# Nanobody replacements against a Coat F domain protein

The target is a Coat F domain protein from Lactobacillaceae, possibly one domain of a longer chain. Its binding site lies on helices and mixes hydrophobic, polar and charged side chains.

Target sequence: MQNKELNKFNKMIGDKAIIIGNLSDQYSKASTPEELMWCAIQMQNHANALRVITERLGTDTKEVYGG

Starting nanobody (VHH): EVQLVESGGGVVQPGRSLRLSCAASGFTLDDYEMHWVRQAPGKGLEWIGNIDAIGLTMYNPSLKSLVTISRDDSTNTLYLQMNSLRAEDTAIYYCARLSLALLPGTLRLEGFFSWGKGTLVTVSS

Here is the predicted structure of the unmutated complex.
């Protein structure tokens, strides 16, 4: 995996972590079941994406660092 | 400047397929998480799905079997393929770029994105 693609993976992992953190903060401040459900769904979706990305990196390439 | 322009909407018969396009300018699509969202007449926004920078896709479970998101990095264009269209798919369809800076208290879909102009799809016999 080239350094450019590794940098993109690292940025994407960081971006998803930021989004999940922002969603968690919004979840803690939500005042309706609708807001809670929306935040939870989006956190789950982004966490699933993180799981897929990290599983690929952990299982397939020797040039990729834990990210 | 950053612009998103959707196209490909129109009137189509039930059961047909349609591909929508979203031309992006001012940024490179494969650096961002991109989404499709729709709004049926008189209804709220419904999330369709997304594609991230490395091409991973996620879909609204109720639509997963009917839609496919893709992009062409050489033309900086995002696509939404819709199959087996039904009258309930009548909506304005938007492409949207996910914002990393979510505002506190903005919990609805519109607060997470920079939006395109939308393209209308009408499914009618």
């Amino acid at each position: 995996m080239q350094n450019k693609e590794l940098n993109k993976f690292n940025k994407m992992i960081g971006d998803k972590a930021i989004i999940i953190g922002n969603l968690s903060d919004q979840y803690s401040k939500a005042s309706t079941p609708e807001e809670l459900m929306w935040c939870a769904i989006q956190m789950q979706n982004h966490a699933n994406a993180l799981r897929v990305i990290t599983e690929r990196l952990g299982t397939d390439t020797k040039e990729v660092y834990g990210g | 400047e950053v612009q998103l322009v959707e196209s490909g909407g129109g009137v189509v018969q039930p059961g047909r397929s349609l591909r929508l396009s979203c031309a992006a300018s001012g940024f490179t699509l494969d650096d961002y998480e991109m989404h499709w969202v729709r709004q049926a007449p008189g209804k709220g926004l419904e999330w369709i799905g997304n594609i991230d920078a490395i091409g991973l896709t996620m879909y609204n479970p109720s639509l997963k079997s009917l839609v496919t998101i893709s992009r062409d990095d050489s033309t900086n264009t995002l696509y939404l393929q819709m199959n087996s269209l039904r009258a309930e798919d009548t909506a304005i369809y938007y492409c949207a770029r996910l914002s990393l800076a979510l505002l506190p208290g903005t919990l609805r879909l519109e607060g997470f994105f920079s939006w395109g102009k939308g393209t209308l799809v009408t499914v009618s016999s």

Every structure and change in binding here comes from computation, not experiment. Residues are numbered sequentially along each chain, not by an antibody scheme. Each step alters the running best, initially the starting nanobody.

## 1. Leucine 102 to lysine

The starting design has no reliable pose, so the contacts of Leu102 in CDR3 are unknown. How does lysine here affect the predicted favourability of binding?

Result: It goes up, and Lys102 is carried forward. The binder now takes a defined pose, but the lysine only grazes target Ile19, which does not explain the gain.

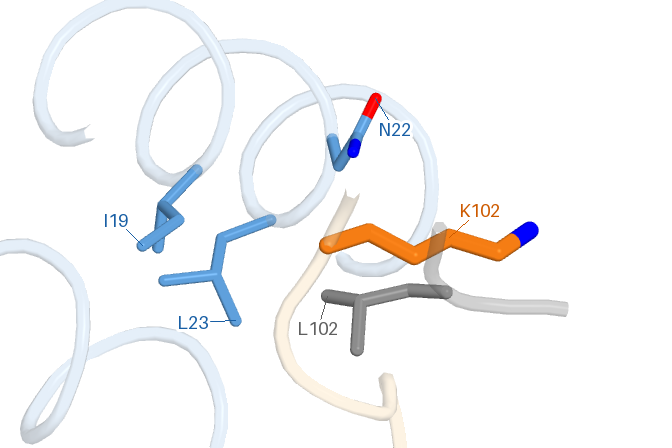
Leucine 102 to lysine, with the old side chain gray, the new one orange, and target Ile19, Asn22 and Leu23 blue. Throughout, dashed lines are the polar contacts of just the one model drawn; some don't hold up in repeat predictions, and the text doesn't count them.

## 2. Isoleucine 54 to alanine

Ile54 in CDR2 rests against target Phe9 and Met12. Is alanine an upgrade?

Result: No, it is a large predicted downgrade, so Ile54 stays. No dependable pose remains, probably because a methyl group cannot cover this hydrophobic patch.

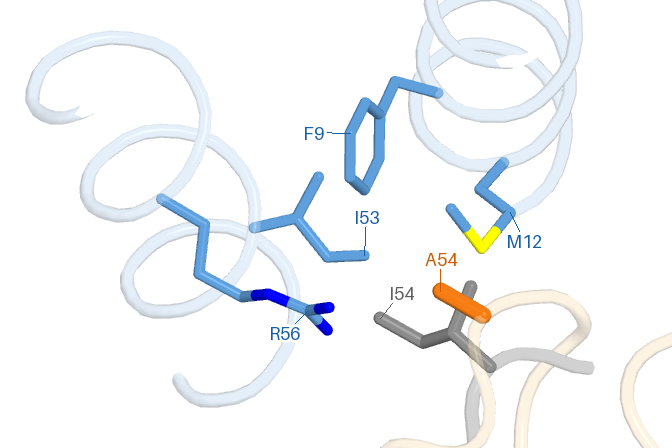
Isoleucine 54 to alanine, with target Phe9, Met12, Ile53 and Arg56.

## 3. Methionine 58 to glutamate

Met58 in CDR2 lies against target Asn45, Asn48 and Ala49. Is the binder improved by glutamate?

Result: It appears not; predicted binding worsens sharply, and the pose becomes uncertain. Glutamate probably pays to shed water against a patch with no positive charge to compensate.

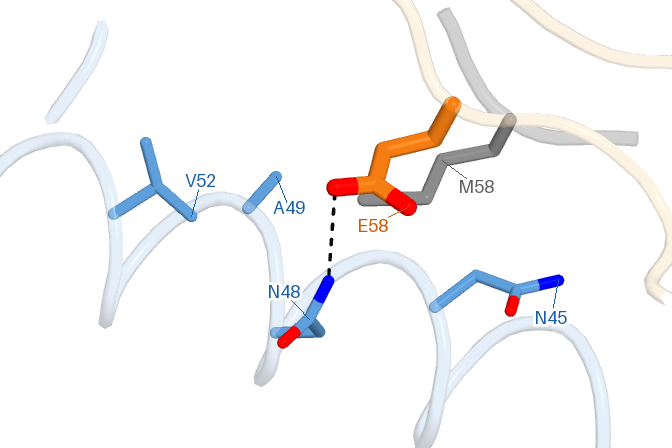
Methionine 58 to glutamate, with target Asn45, Asn48, Ala49 and Val52.

## 4. Leucine 100 to isoleucine, leucine 103 to valine

In CDR3, Leu100 brushes target Lys11 and Asp15, while Leu103 sits against target Trp38 and Gln42. How does this variant compare with the running best in predicted affinity?

Result: It falls short and cannot be placed reliably. Both new side chains branch close to the backbone and may distort the loop, though either could be responsible.

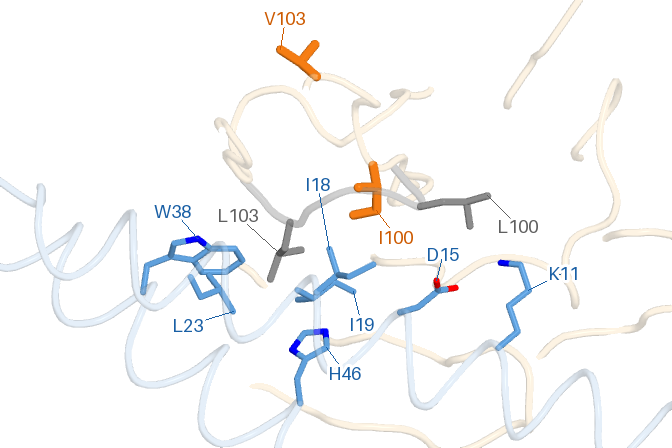
Leucine 100 to isoleucine and leucine 103 to valine, overlaid on the earlier pose, with target residues including Lys11, Asp15 and Trp38.

## 5. Glycine 111 to isoleucine

Gly111 in CDR3 makes no lasting contact with the target. What does isoleucine do to the computed favourability of binding?

Result: It rises, and Ile111 joins the running best. In a shifted pose, it lies against target Ile19, Asn22 and Leu23, with a backbone hydrogen bond to Asn22. Binder Arg108 gains a salt bridge to target Asp25, and binder Leu109 meets target Ile18 and forms another backbone hydrogen bond to Asn22.

The new hydrophobic anchor and these contacts apparently outweigh two losses: binder Asp30's salt bridge to target Lys8, and binder Trp47's packing against target Trp38.

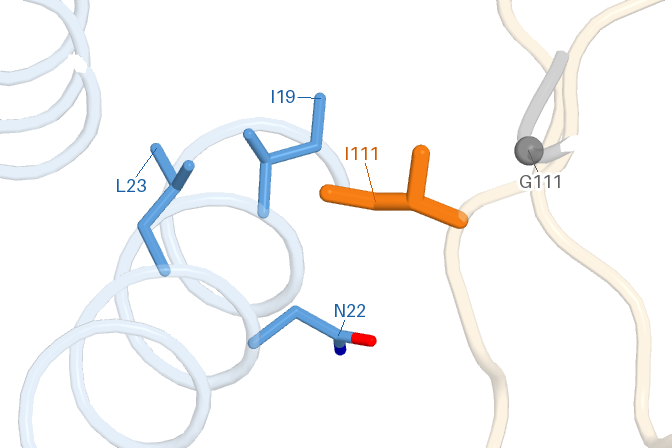
Glycine 111 to isoleucine, with the old binder overlaid on the new pose beside target Ile19, Asn22 and Leu23.

## 6. Leucine 56 to phenylalanine, glutamate 110 to tyrosine

Leu56 in CDR2 covers target Ala49 and Val52, and Glu110 in CDR3 just reaches target Asn22. Are two aromatic replacements an upgrade?

Result: No, they are a severe predicted downgrade. Phe56 keeps both contacts and adds target Asn48, while Tyr110 still only skims Asn22. These contacts do not account for the loss.

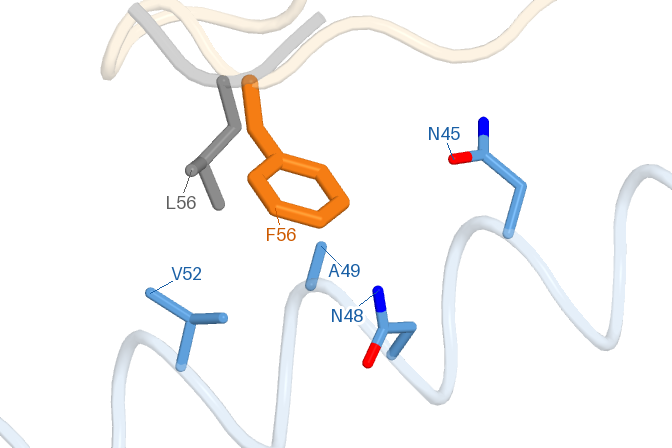
Leucine 56 to phenylalanine, with target Asn45, Asn48, Ala49 and Val52.

## 7. Leucine 56 to phenylalanine, glutamate 110 to aspartate

Again, Leu56 starts against target Ala49 and Val52, with Glu110 at the edge of target Asn22. Does this pairing improve the binder?

Result: It appears not; modelled binding is much weaker. Phe56 now meets target Val52, Ile53 and Arg56, Asp110 grazes Asn22, and binder Trp47 regains target Trp38. Nothing here shows which replacement does the harm.

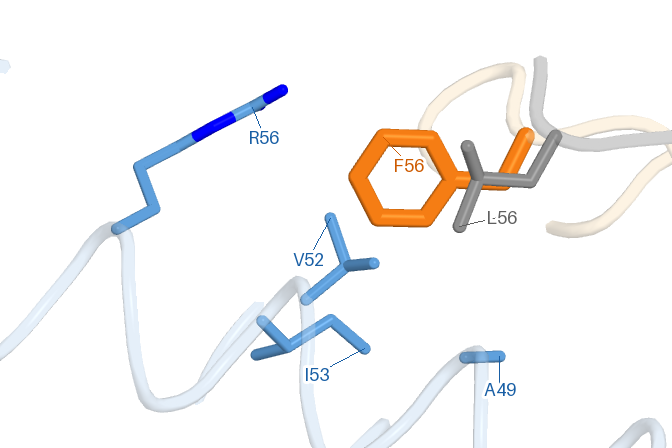
Leucine 56 to phenylalanine, with target Ala49, Val52, Ile53 and Arg56.

## 8. Aspartate 31 to lysine

Asp31 in CDR1 lightly touches target Lys8. How does the lysine variant's expected affinity compare with that of the running best?

Result: It falls short. Lys31 finds no steady partner, and reversing the charge may turn a weak attraction to Lys8 into repulsion.

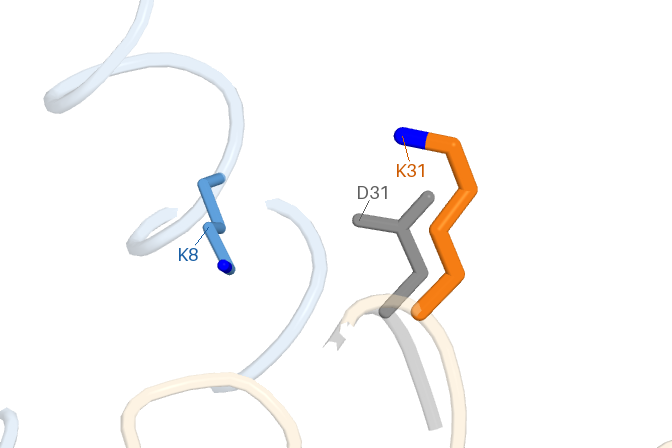
Aspartate 31 to lysine, with target Lys8.

## 9. Asparagine 50 to leucine, leucine 100 to asparagine

Asn50 in CDR2 brushes target His46, and Leu100 now rests on target Asp15 and Ile18. How does the exchange affect the predicted favourability of binding?

Result: It drops steeply, leaving no trustworthy pose. Polar Asn100 may suit Ile18 poorly, but its effect cannot be separated from that of Leu50.

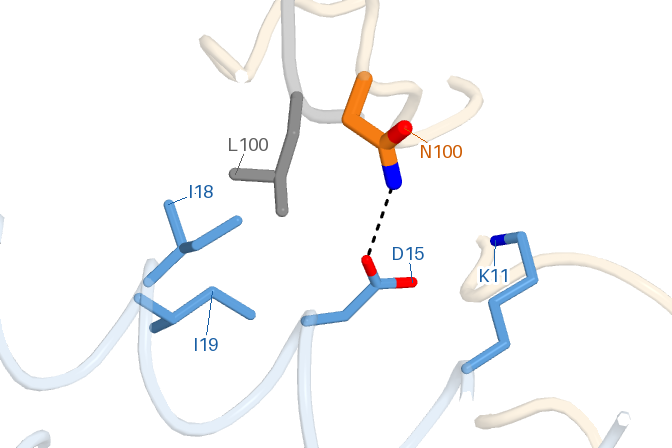
Leucine 100 to asparagine, with target Lys11, Asp15, Ile18 and Ile19.

## 10. Isoleucine 111 to aspartate

Ile111 contacts target Ile19, Asn22 and Leu23, with a backbone hydrogen bond to Asn22. Is aspartate an upgrade?

Result: No, it is a predicted downgrade. Asp111 holds none of these contacts, probably because a charge fits this largely hydrophobic patch badly. The pose shifts, bringing binder Trp47, Pro104 and Leu107 to target Trp38. Meanwhile, binder Leu100 and Leu109 leave target Ile18, and binder Arg108 loses its salt bridge.

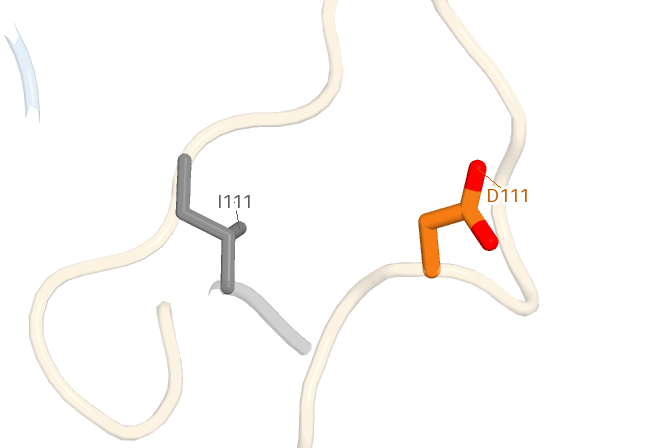
Isoleucine 111 to aspartate, with the old binder overlaid on the new pose and no target residue near enough to draw.

## 11. Glutamate 110 to aspartate

Glu110 makes only glancing contact with target Asn22. Is the binder improved by shortening this side chain alone?

Result: It appears not; predicted binding worsens greatly. Asp110 still grazes Asn22, but binder Ile111 loses its backbone hydrogen bond there, suggesting that position 110 helps shape the loop. This replacement could suffice to explain step 7, so the effect of Phe56 remains unresolved.

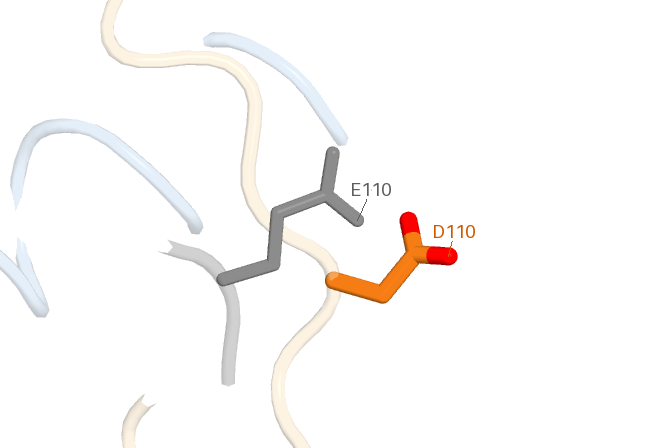
Glutamate 110 to aspartate, with the old binder overlaid on the new pose and no target residue within drawing range.

## 12. Aspartate 30 to glutamate, glutamate 33 to tyrosine

In CDR1, Asp30 has a backbone hydrogen bond to target Lys8. Glu33 forms a salt bridge with target Lys16, and both presses against and hydrogen-bonds to target His46. How does this variant's computed affinity compare with that of the running best?

Result: It falls far short, with no convincing pose. Losing Glu33's polar network is a plausible cause, although Glu30 may contribute.

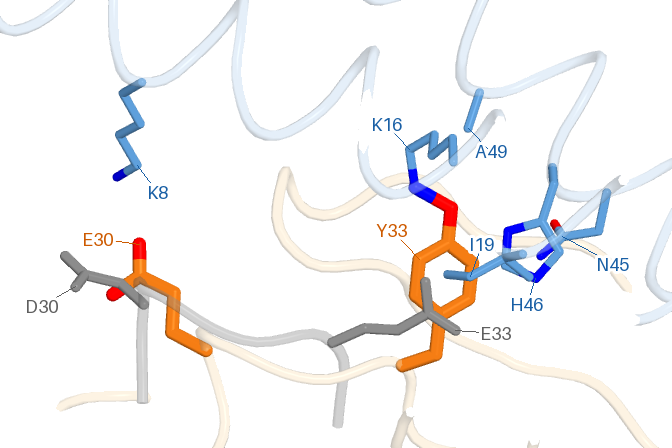
Glutamate 33 to tyrosine and aspartate 30 to glutamate, with target residues including Lys8, Lys16 and His46.

## 13. Alanine 53 to glutamate, methionine 58 to tyrosine

In CDR2, Ala53 touches target Met12, and Met58 lies on target Asn45 and Ala49. What happens to the modelled favourability of binding?

Result: It rises greatly, and both replacements are kept. Glu53 retains Met12, makes a backbone hydrogen bond to target Lys8 and takes over the salt bridge to target Lys16 from binder Asp52, although it sits near the like charge of target Asp15. Tyr58 rests on Asn45 and hydrogen-bonds to target Asn48 and the backbone of Asn45 and Ala49.

Binder Asp30 also regains its salt bridge to Lys8, and binder Leu100 reaches target Ile19. The richer polar network probably helps, but neither replacement can be credited alone.

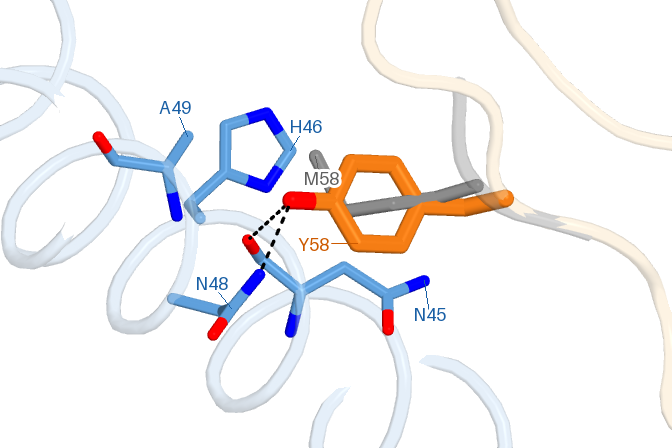
Methionine 58 to tyrosine, with target Asn45, His46, Asn48 and Ala49.

## 14. Aspartate 52 to leucine, tyrosine 58 to phenylalanine

Asp52 in CDR2 skims target Met12, Lys16 and Ala49, while Tyr58 hydrogen-bonds to target Asn45, Asn48 and Ala49. Is a more hydrophobic pair an upgrade?

Result: No, the prediction is a downgrade. Leu52 meets target Met12 and Ile53, and Phe58 meets target Asn48, Ala49 and Val52. The binder's framework also gains contacts with target Trp38 and Asn45.

However, the tyrosine's hydrogen bonds vanish, binder Glu33 releases target His46, and binder Glu53 loses its bond to target Lys8. Added packing apparently cannot repay these losses.

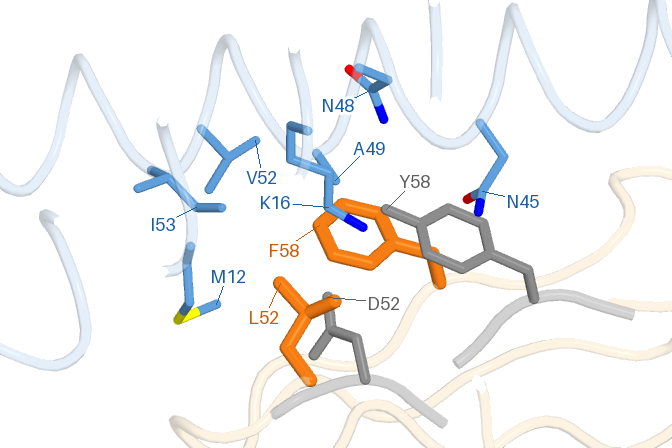
Tyrosine 58 to phenylalanine and aspartate 52 to leucine, with target residues including Met12, Asn48, Ala49 and Ile53.

## 15. Glutamate 53 to tryptophan, leucine 100 to tyrosine

Glu53 engages target Lys8, Met12 and Lys16, and Leu100 covers target Asp15, Ile18 and Ile19. Do these replacements improve the binder?

Result: It appears not; expected binding is far weaker, and the pose is unresolved. Tryptophan cannot form the salt bridge, and either ring may crowd the helix.

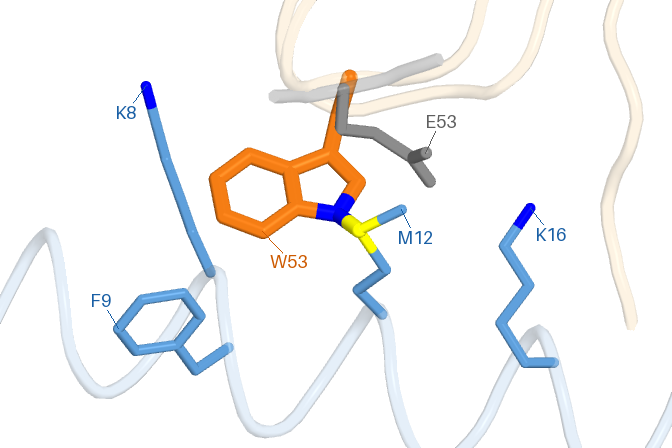
Glutamate 53 to tryptophan, with target Lys8, Phe9, Met12 and Lys16.

## 16. Histidine 35 to threonine

His35 in CDR1 just reaches target Gln42. How does the threonine variant compare with the running best in predicted affinity?

Result: It falls short. Thr35 has no persistent target contact, although binder Asn50 gains a hydrogen bond to Gln42. The contacts offer no clear explanation.

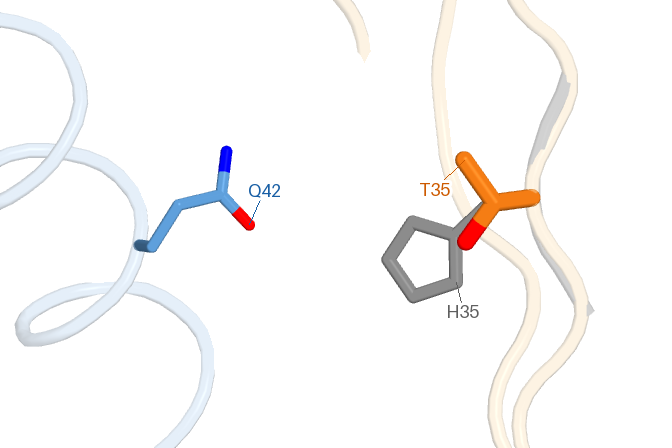
Histidine 35 to threonine, with target Gln42.

## The best design and what this target wants

The best design comes from step 13 and is predicted to bind far better than the start, in a confidently modelled pose. It carries leucine 102 to lysine, glycine 111 to isoleucine, alanine 53 to glutamate and methionine 58 to tyrosine.

Final sequence: EVQLVESGGGVVQPGRSLRLSCAASGFTLDDYEMHWVRQAPGKGLEWIGNIDEIGLTYYNPSLKSLVTISRDDSTNTLYLQMNSLRAEDTAIYYCARLSLAKLPGTLRLEIFFSWGKGTLVTVSS

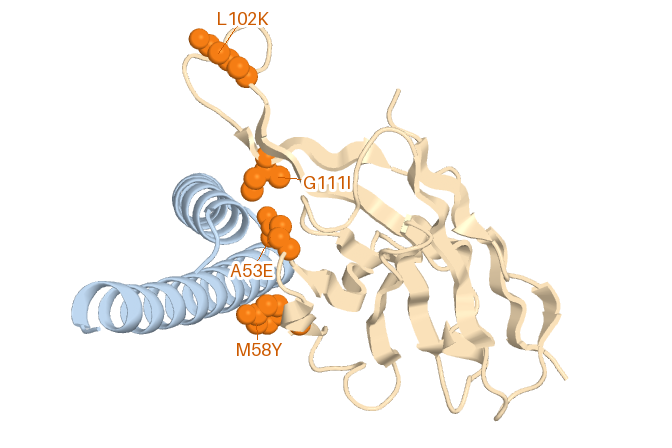
The final complex, with the target pale blue, the binder pale orange and side chains that differ from the start as orange spheres.

The predictions favour aliphatic side chains on the target's hydrophobic patches, most clearly binder Ile54 on Phe9 and Met12, and binder Ile111 on Ile19 and Leu23. Binder leucines 56, 98, 100 and 109 extend the packing, as do framework Trp47 and Pro61, though none is tested alone.

Around these, the favoured design matches charges: binder Asp30 with target Lys8, binder Glu33 and Glu53 with target Lys16, and binder Arg108 with target Asp25. Binder Tyr58 supplies both a ring and hydrogen bonds near target Asn45 and Asn48.

In the binder, the predictions argue against shrinking position 54, placing an acid at 58 or 111, reversing the charge at 31, and trading hydrogen bonds for hydrophobic bulk. They also favour keeping His35, Lys102 and Glu110, which matter despite having little contact with the target.